Mutations in a nanobody designed against a Vibrio YfiR family protein

A surface that mixes exposed hydrocarbon with charged groups poses a chemical problem: a binder must cover the former without burying the latter unpartnered. The site considered here, on a YfiR family protein from an unclassified Vibrio, placed aromatic and aliphatic side chains near lysines and arginines. All structures and binding effects described were computed, and none was measured.

Target sequence: MSPGLSYANEREFAVKAGFIFNFARYSEGSWFNPNRSDRYTICSFNPQFVLTASKTLKNQKVKNRPVEVHLVSVKGIPNEICNSFYLTSINDSLIGKVVDNPKLSNTMLIGENKKFIQSGGHINLFITGGKVRFEVDANALASSGIKMSSKVLRLGRVVEGAVNNEKVNPSI

Starting nanobody: QVQLVESGGGLVQAGGSLRLSCAASGFNISLYDMAWYRQAPGKEREWVAAISFFDGETKYADSVKGRFTISRDNAKNTVYLQMNSLKPEDTAVYYCYVDTFEKYWGQGTQVTVSA

Backbone model:
Amino acid sequence: MSPGLSYANEREFAVKAGFIFNFARYSEGSWFNPNRSDRYTICSFNPQFVLTASKTLKNQKVKNRPVEVHLVSVKGIPNEICNSFYLTSINDSLIGKVVDNPKLSNTMLIGENKKFIQSGGHINLFITGGKVRFEVDANALASSGIKMSSKVLRLGRVVEGAVNNEKVNPSI
Amino acid sequence: QVQLVESGGGLVQAGGSLRLSCAASGFNISLYDMAWYRQAPGKEREWVAAISFFDGETKYADSVKGRFTISRDNAKNTVYLQMNSLKPEDTAVYYCYVDTFEKYWGQGTQVTVSA
Repeated sequence: MSPGLSYANEREFAVKAGFIFNFARYSEGSWFNPNRSDRYTICSFNPQFVLTASKTLKNQKVKNRPVEVHLVSVKGIPNEICNSFYLTSINDSLIGKVVDNPKLSNTMLIGENKKFIQSGGHINLFITGGKVRFEVDANALASSGIKMSSKVLRLGRVVEGAVNNEKVNPSI
Repeated sequence: QVQLVESGGGLVQAGGSLRLSCAASGFNISLYDMAWYRQAPGKEREWVAAISFFDGETKYADSVKGRFTISRDNAKNTVYLQMNSLKPEDTAVYYCYVDTFEKYWGQGTQVTVSA
């Protein structure tokens, strides 16, 4: 059995971890207050992503706070503080449990399913021509207290999700 | 602890070439945009070239376009600046730069281009 398949998955997760990390670095807003937080936490259901991203992001910081990558379960979300949440394709059946979860209303939501943004997610990662690319709903981000830099927005495809998504009903 | 150490500078005749290296430690260059700046005597530090983390896209100051090439080797955690067709006006101290939330500069490496 070739180790290249496992190695290819690890390399892909490392690249995606870098994107997810930089989405946070190039964003401002209330979703993360470094004066009230000891760390920037990236949560995922996927243990292989958590292992790889923890290695890739070792000693890295967002807004001068250390980055940690945490493995969580659906039942564990209420007991966890997640600044970013990454839903891999292996967990596509759980999209609703992430995008509709009020505990994640101030969390940057990243997925890799075509329907993720339409379901209320913020950012969708995908592979085209062997490269990681992304779509982003800047309005959905803003509704969660996240303003992403135009530098990053112009590198992705800016899209709009469902207009009546509950994340667009903020108490502004 | 973030460190950037430049090397590869020296004296070269006009029309010649040099390759600068920037060895990085304390962070993973694959996660960040990296850049080269330079400062000639009596002048302000000016941007020369950059390479983007996101897509590897390179950008250059107009004065060096077509002559200089920025590149990186993620496995060696090193950024390069290949400088060709050097001119006396390229004489400067060259600095490697990264913004990781704090701005970090290398110590610089001197490039001197004689007429």

Numbering is sequential along each chain, with no antibody scheme applied. Each variant was made from, and compared with, the template, meaning the best design up to that point. All mutations were in the nanobody.

L31I+D33N+T100Q came out behind the starting design in the prediction. In CDR1, Ile31 kept a backbone hydrogen bond to the target's Asn22 but exchanged contact with Leu57 for Gly18, and neutral Asn33 gave up a salt bridge to target Lys151. Gln100 in CDR3 remained peripheral. Either CDR1 change could have contributed.

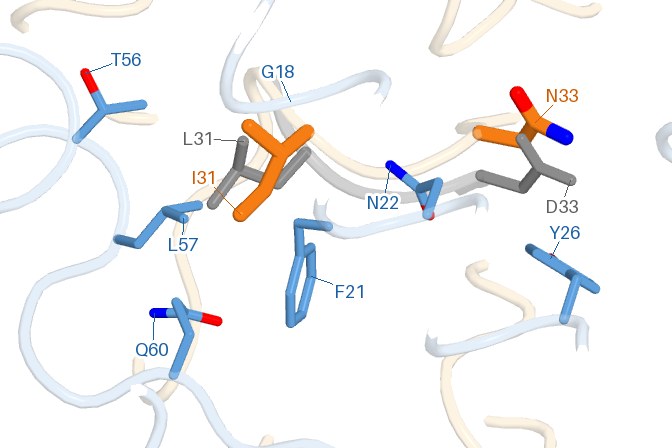
L31I and D33N near target Phe21, Asn22, Tyr26 and Leu57, with old side chains gray, new ones orange and target residues blue. In every panel, a dashed line is a polar contact in that particular model; a bond that most other predictions lack is treated as absent in the text.

F53A+F54S+F101L was far less likely to bind, by the model, and could not be placed reliably. The CDR2 rings had covered a helical patch of the target, Phe53 lying against Gly18, Phe19 and Asn22, and Phe54 against Phe19, Asn22, Phe23, Val152 and Leu155. Alanine and serine were probably too small to replace them, although the CDR3 mutation was not separated out.

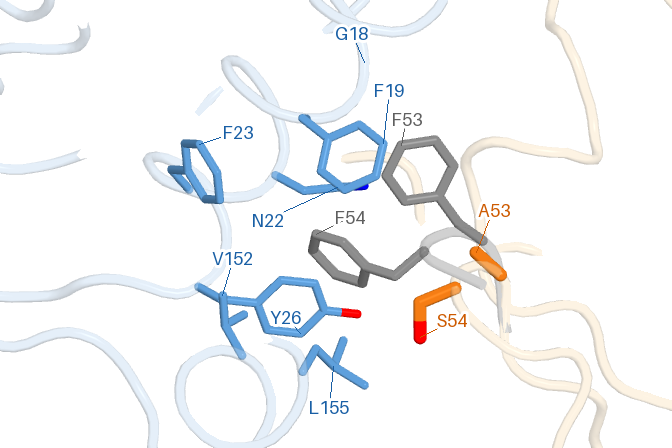
F53A and F54S with target Gly18, Phe19, Phe23, Val152 and Leu155.

F54Y was expected to reduce affinity sharply, and no dependable binding geometry emerged. The only addition was a hydroxyl on a ring surrounded largely by hydrophobic target side chains. The pocket may have offered that group neither room nor a hydrogen-bonding partner.

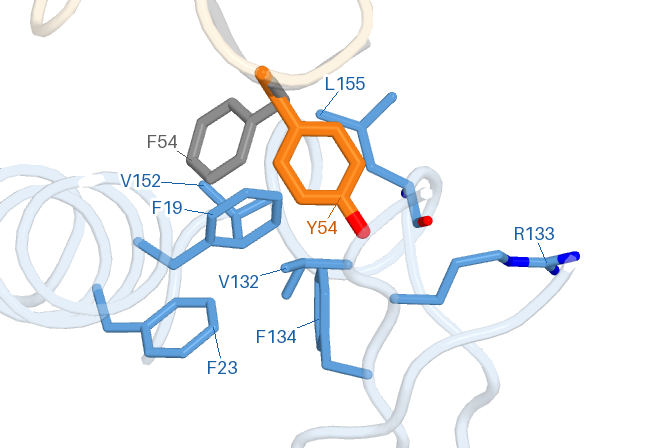
F54Y laid onto the earlier design's pose, among target Phe19, Phe23, Phe134, Val152 and Leu155.

F101D came out far ahead in the prediction and became the template. In CDR3, Phe101 had rested against the target's Lys63 and Asn64, whereas aspartate formed a salt bridge with target Arg25. A carboxylate apparently suited this polar, basic edge much better than a hydrophobic ring did.

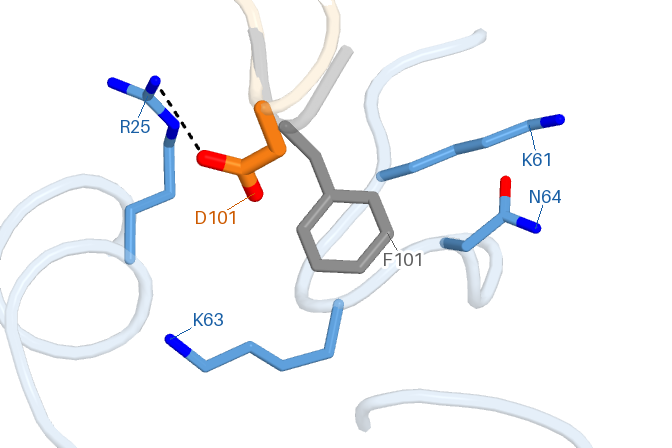
F101D beside target Arg25, Lys61, Lys63 and Asn64.

Y32F left predicted affinity essentially unchanged and was not kept. The CDR1 ring still lay against target Phe21 and Arg25, and its hydrogen bond to Gln60 gave way to simple contact. The hydroxyl therefore seemed dispensable.

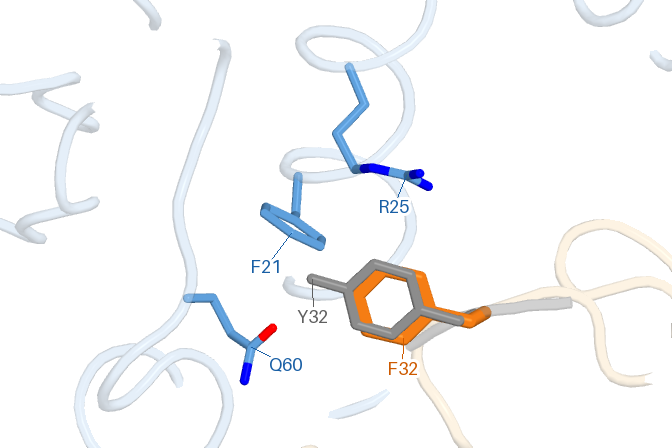
Y32F with target Phe21, Arg25 and Gln60.

With N28T, the prediction stayed about level and the template stood. Asn28 in CDR1 had grazed target Thr56 and Gln60, and threonine hydrogen-bonded to Gln60. Such a peripheral bond may do little more than replace one to water.

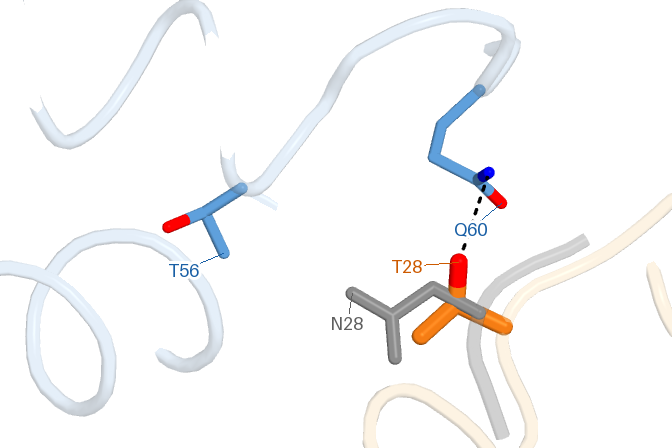
N28T near target Thr56 and Gln60.

F53H+F54M was expected to hurt. His53 gained a hydrogen bond to the target's Asn22 but lost Gly18 and Phe19, while Met54 stayed in the hydrophobic pocket without reaching Asn22 or Tyr26. The new polar bond apparently did not repay the reduced coverage by CDR2.

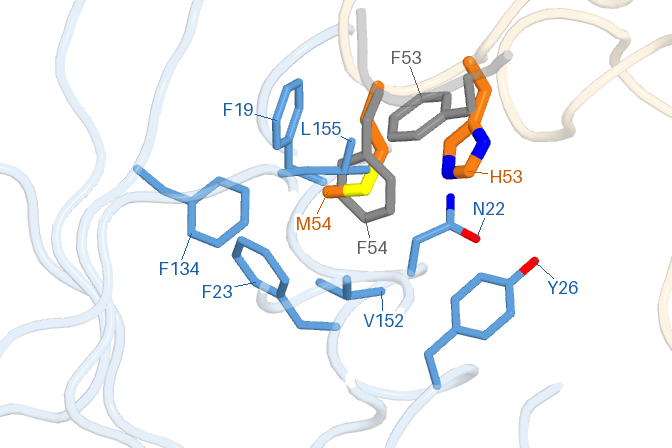
F53H and F54M with target Phe19, Asn22, Phe23, Tyr26 and Leu155.

S30R+F54V+D55G fell behind the template in the prediction, and the nanobody shifted on the target. Arg30 in CDR1 reached target Ala14, but Val54 retained only Phe19 and Leu155 of the pocket, and Gly55 lost a marginal contact with Lys131. New contacts elsewhere, including the nanobody's Phe53 and Glu57 against target Leu155, did not compensate. An underfilled pocket was a plausible cause.

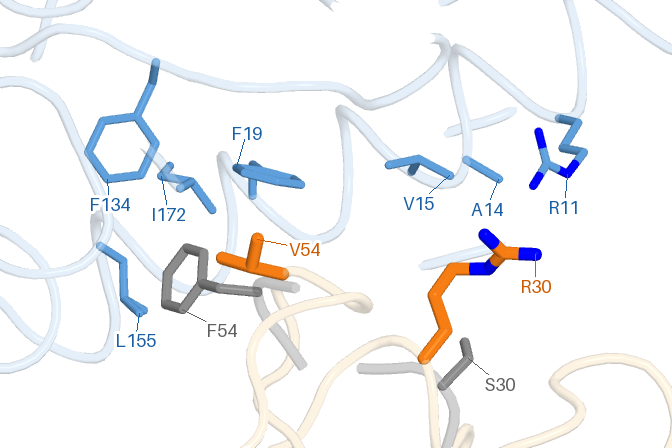
S30R and F54V with target Ala14, Val15, Phe19 and Leu155.

F27N made no appreciable difference to predicted binding and was set aside. The CDR1 phenylalanine had only brushed target Gln60, and asparagine hydrogen-bonded to it. As at position 28, an extra bond to this glutamine brought no evident benefit.

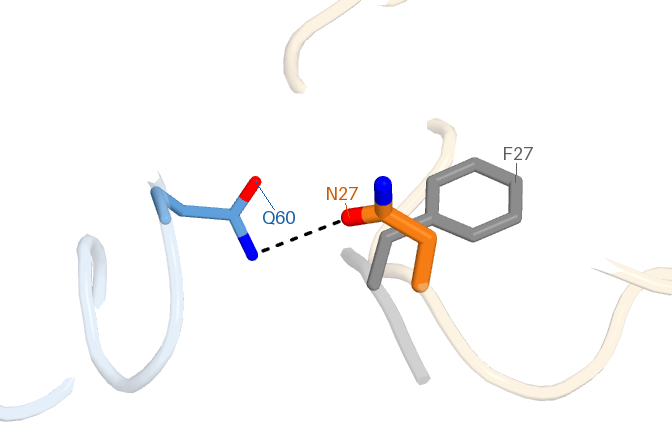
F27N next to target Gln60.

By the model, D99F+D101F was much less likely to bind. Two CDR3 links to target Arg25 disappeared, the backbone hydrogen bond from position 99 and the salt bridge from 101, and both rings merely skimmed the arginine. A salt bridge from nanobody Asp33 to target Lys151 did not rescue the variant. Reversing the favorable F101D could explain much of the loss, leaving the cost of D99F unknown.

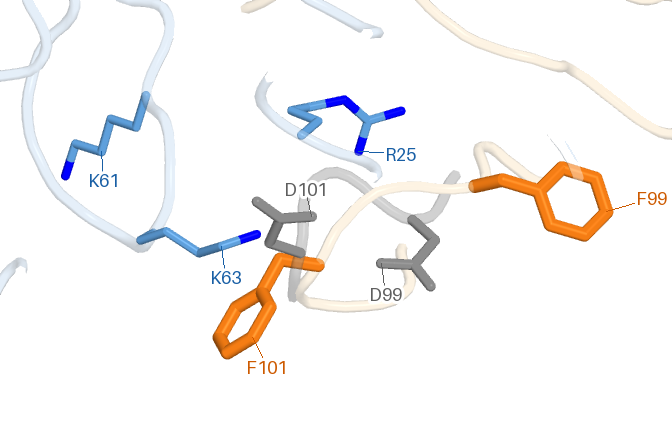
D99F and D101F near target Arg25, Lys61 and Lys63.

T100S was neutral in the prediction and was not adopted. Either small hydroxyl side chain at this CDR3 position made only glancing contact with target Arg25. Gains elsewhere, including a hydrogen bond from nanobody Asp99 to target Tyr26, did not translate into an advantage.

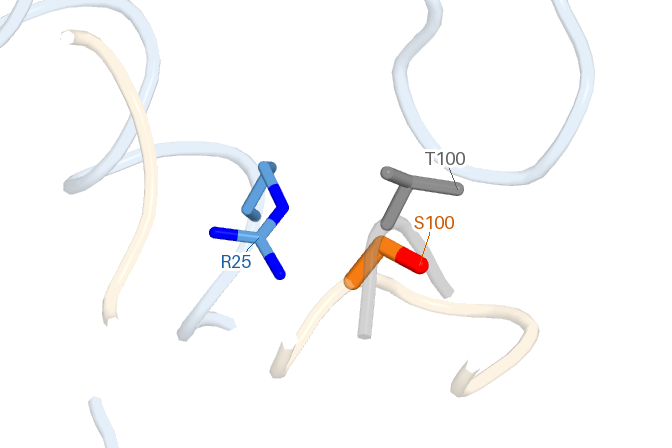
T100S beside target Arg25.

L31Q+F54V was expected to hurt severely, and the model settled on no reliable complex. Leu31 in CDR1 had nestled against target Phe21, Leu57 and Gln60. Making it polar while shrinking residue 54 probably weakened two hydrophobic anchors at once, since Val54 had still allowed a defined complex in an earlier variant with Leu31.

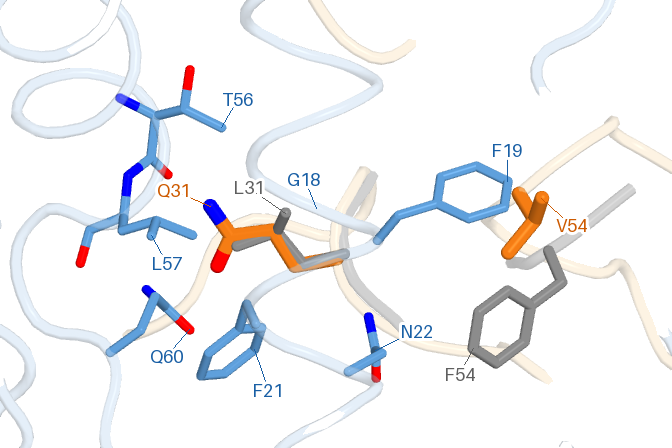
L31Q and F54V laid onto the earlier design's pose, with target Phe19, Phe21, Leu57 and Gln60.

F54M+D101H was expected to reduce affinity. Met54 touched target Phe19, Phe134 and Leu155 but no longer Asn22, Phe23, Tyr26 or Val152, and the neighboring nanobody Phe53 lost Gly18 and Phe19. His101 lacked the salt bridge to target Arg25. The cost could not be divided between the two sites.

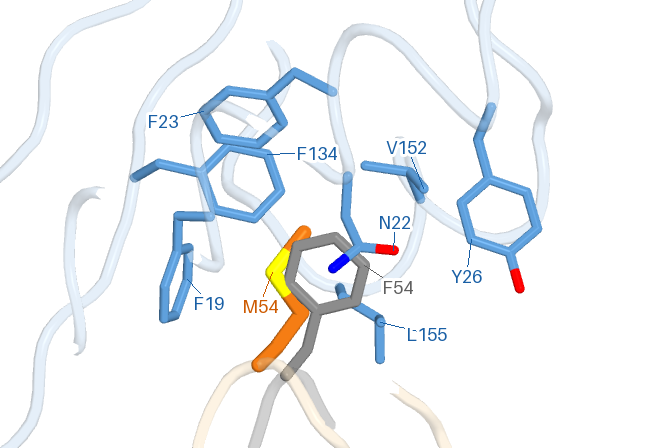
F54M among target Phe19, Phe23, Phe134, Val152 and Leu155.

S52G+D55Y was expected to enhance affinity and became the template. Position 52 in CDR2 had no steady target contact before or after. Where Asp55 had only grazed target Lys131, tyrosine lay against Phe19 and Leu155 and hydrogen-bonded to the backbone of Val132, in a strand. A ring with a partner for its hydroxyl plausibly extended the hydrophobic interface, although Gly52 might also have helped the loop adjust.

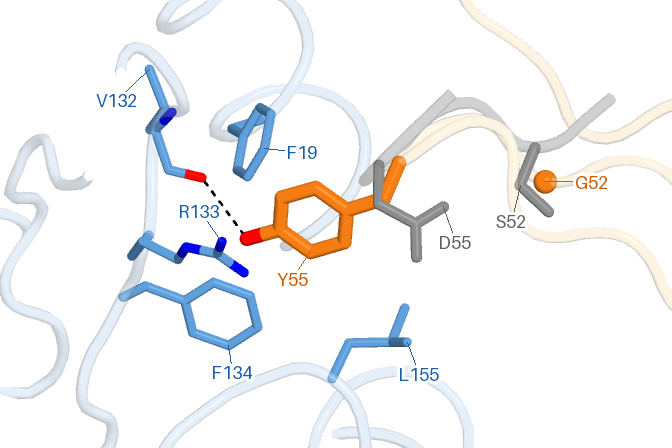
S52G and D55Y with target Phe19, Val132 and Leu155.

T100S, made on this new template, again scarcely moved the prediction and was not retained. Serine stayed at the margin of target Arg25. Nanobody Asp99 gained bonds to target Tyr26 and Lys151, and Asp101 one to the Asn64 backbone, but the contacts did not explain why no benefit followed.

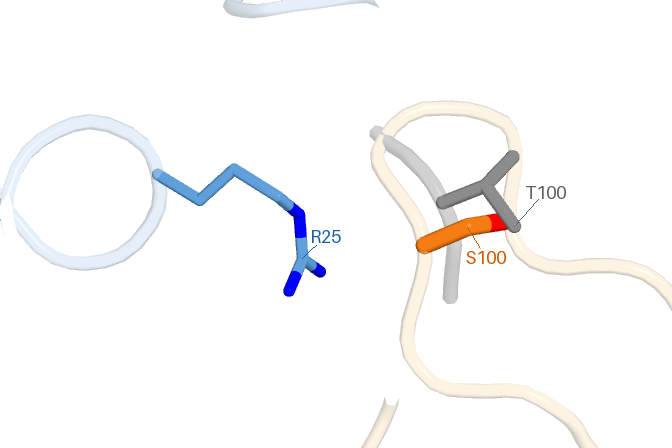
T100S near target Arg25.

F53Y+Y55R was less likely to bind, by the model. Tyr53 kept the ring's contacts and added hydrogen bonds to the target backbone at Val15 and Phe19. Arg55, however, lost the Phe19 contact and the Val132 bond and brought a positive charge close to target Arg133. That repulsion made position 55 the likelier source of the decline.

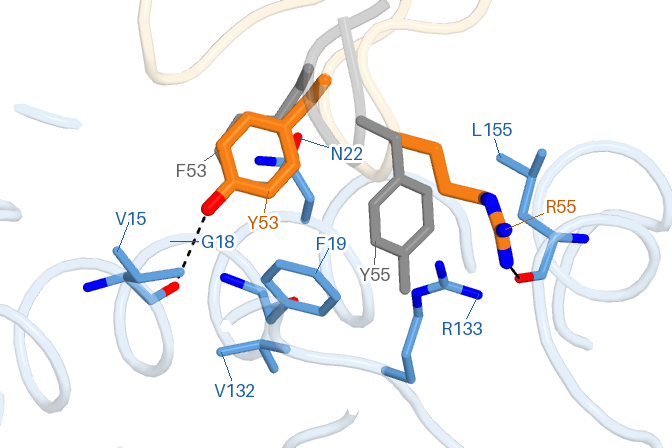
F53Y and Y55R with target Val15, Phe19, Val132 and Arg133.

S30F+G56D+E102D came out ahead in the prediction and was carried forward. Phe30 in CDR1 reached target Val15, where serine had made no steady contact, while position 56 in CDR2 remained unengaged. In CDR3, Glu102 had grazed target Asn64, and the shorter Asp102 paired with Lys61. Nanobody Glu57 also gained a salt bridge to target Arg154, while Asp101 traded its bridge to Arg25 for a bond to the Asn64 backbone and Tyr55 lost Leu155. Added hydrophobic contact and rearranged charge pairs may both have helped.

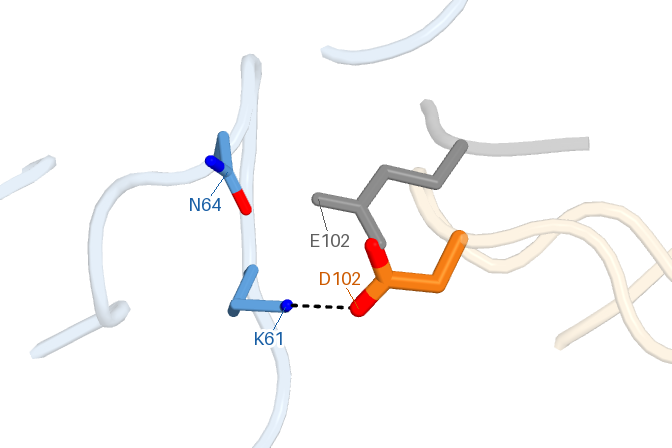
E102D beside target Lys61 and Asn64.

Y32N+F53G+D99G dropped far behind in the prediction, with no trustworthy placement on the target. It removed the ring lying against target Phe21 and Arg25 and the ring covering Gly18 and Phe19, and it put flexible glycine where the CDR3 backbone had bonded to Arg25. With all three loops altered, no single mutation could be blamed.

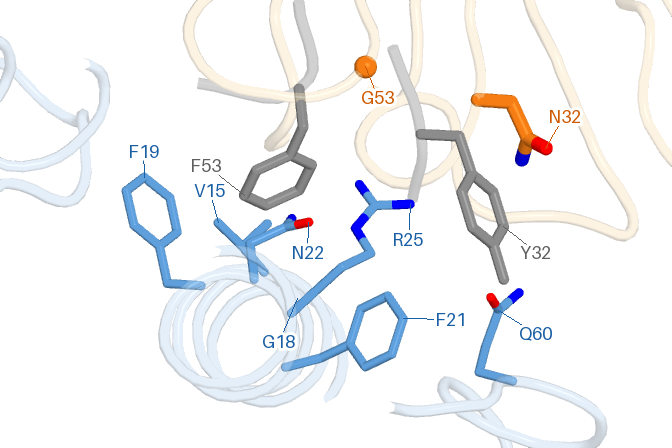
Y32N and F53G with target Gly18, Phe19, Phe21, Arg25 and Gln60.

The best design overall carried S30F+S52G+D55Y+G56D+F101D+E102D. It came out far ahead of the start in the prediction, with a confidently modelled interface.

Final nanobody: QVQLVESGGGLVQAGGSLRLSCAASGFNIFLYDMAWYRQAPGKEREWVAAIGFFYDETKYADSVKGRFTISRDNAKNTVYLQMNSLKPEDTAVYYCYVDTDDKYWGQGTQVTVSA

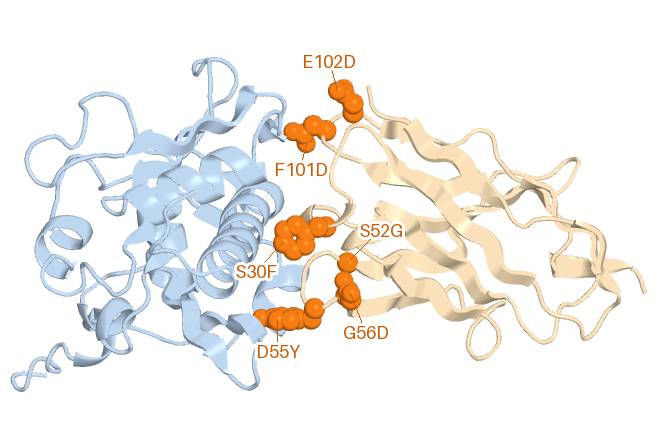
The final complex, with the target pale blue, the nanobody pale orange and side chains differing from the start shown as orange spheres.

The predictions favored a hydrophobic center formed by nanobody Phe53 and Phe54 around target Phe19, with Leu31 and an aromatic residue 32 against target Phe21. Tyr55, bonded to the target's Val132 backbone, and Phe30, on target Val15, extended this center, though neither was tested alone. Along the basic edge formed by target Arg25, Lys61 and Lys63, the model preferred an acidic CDR3, most clearly Asp101, accompanied by Asp102 and the backbone bond from Asp99. Extra hydrogen bonds to target Gln60 and a smaller residue 100 offered no predicted gain. The predictions disfavored a hydroxyl on ring 54 and phenylalanine at 101, as well as combinations that shrank the hydrophobic anchors, made them polar, or placed a positive charge beside target Arg133.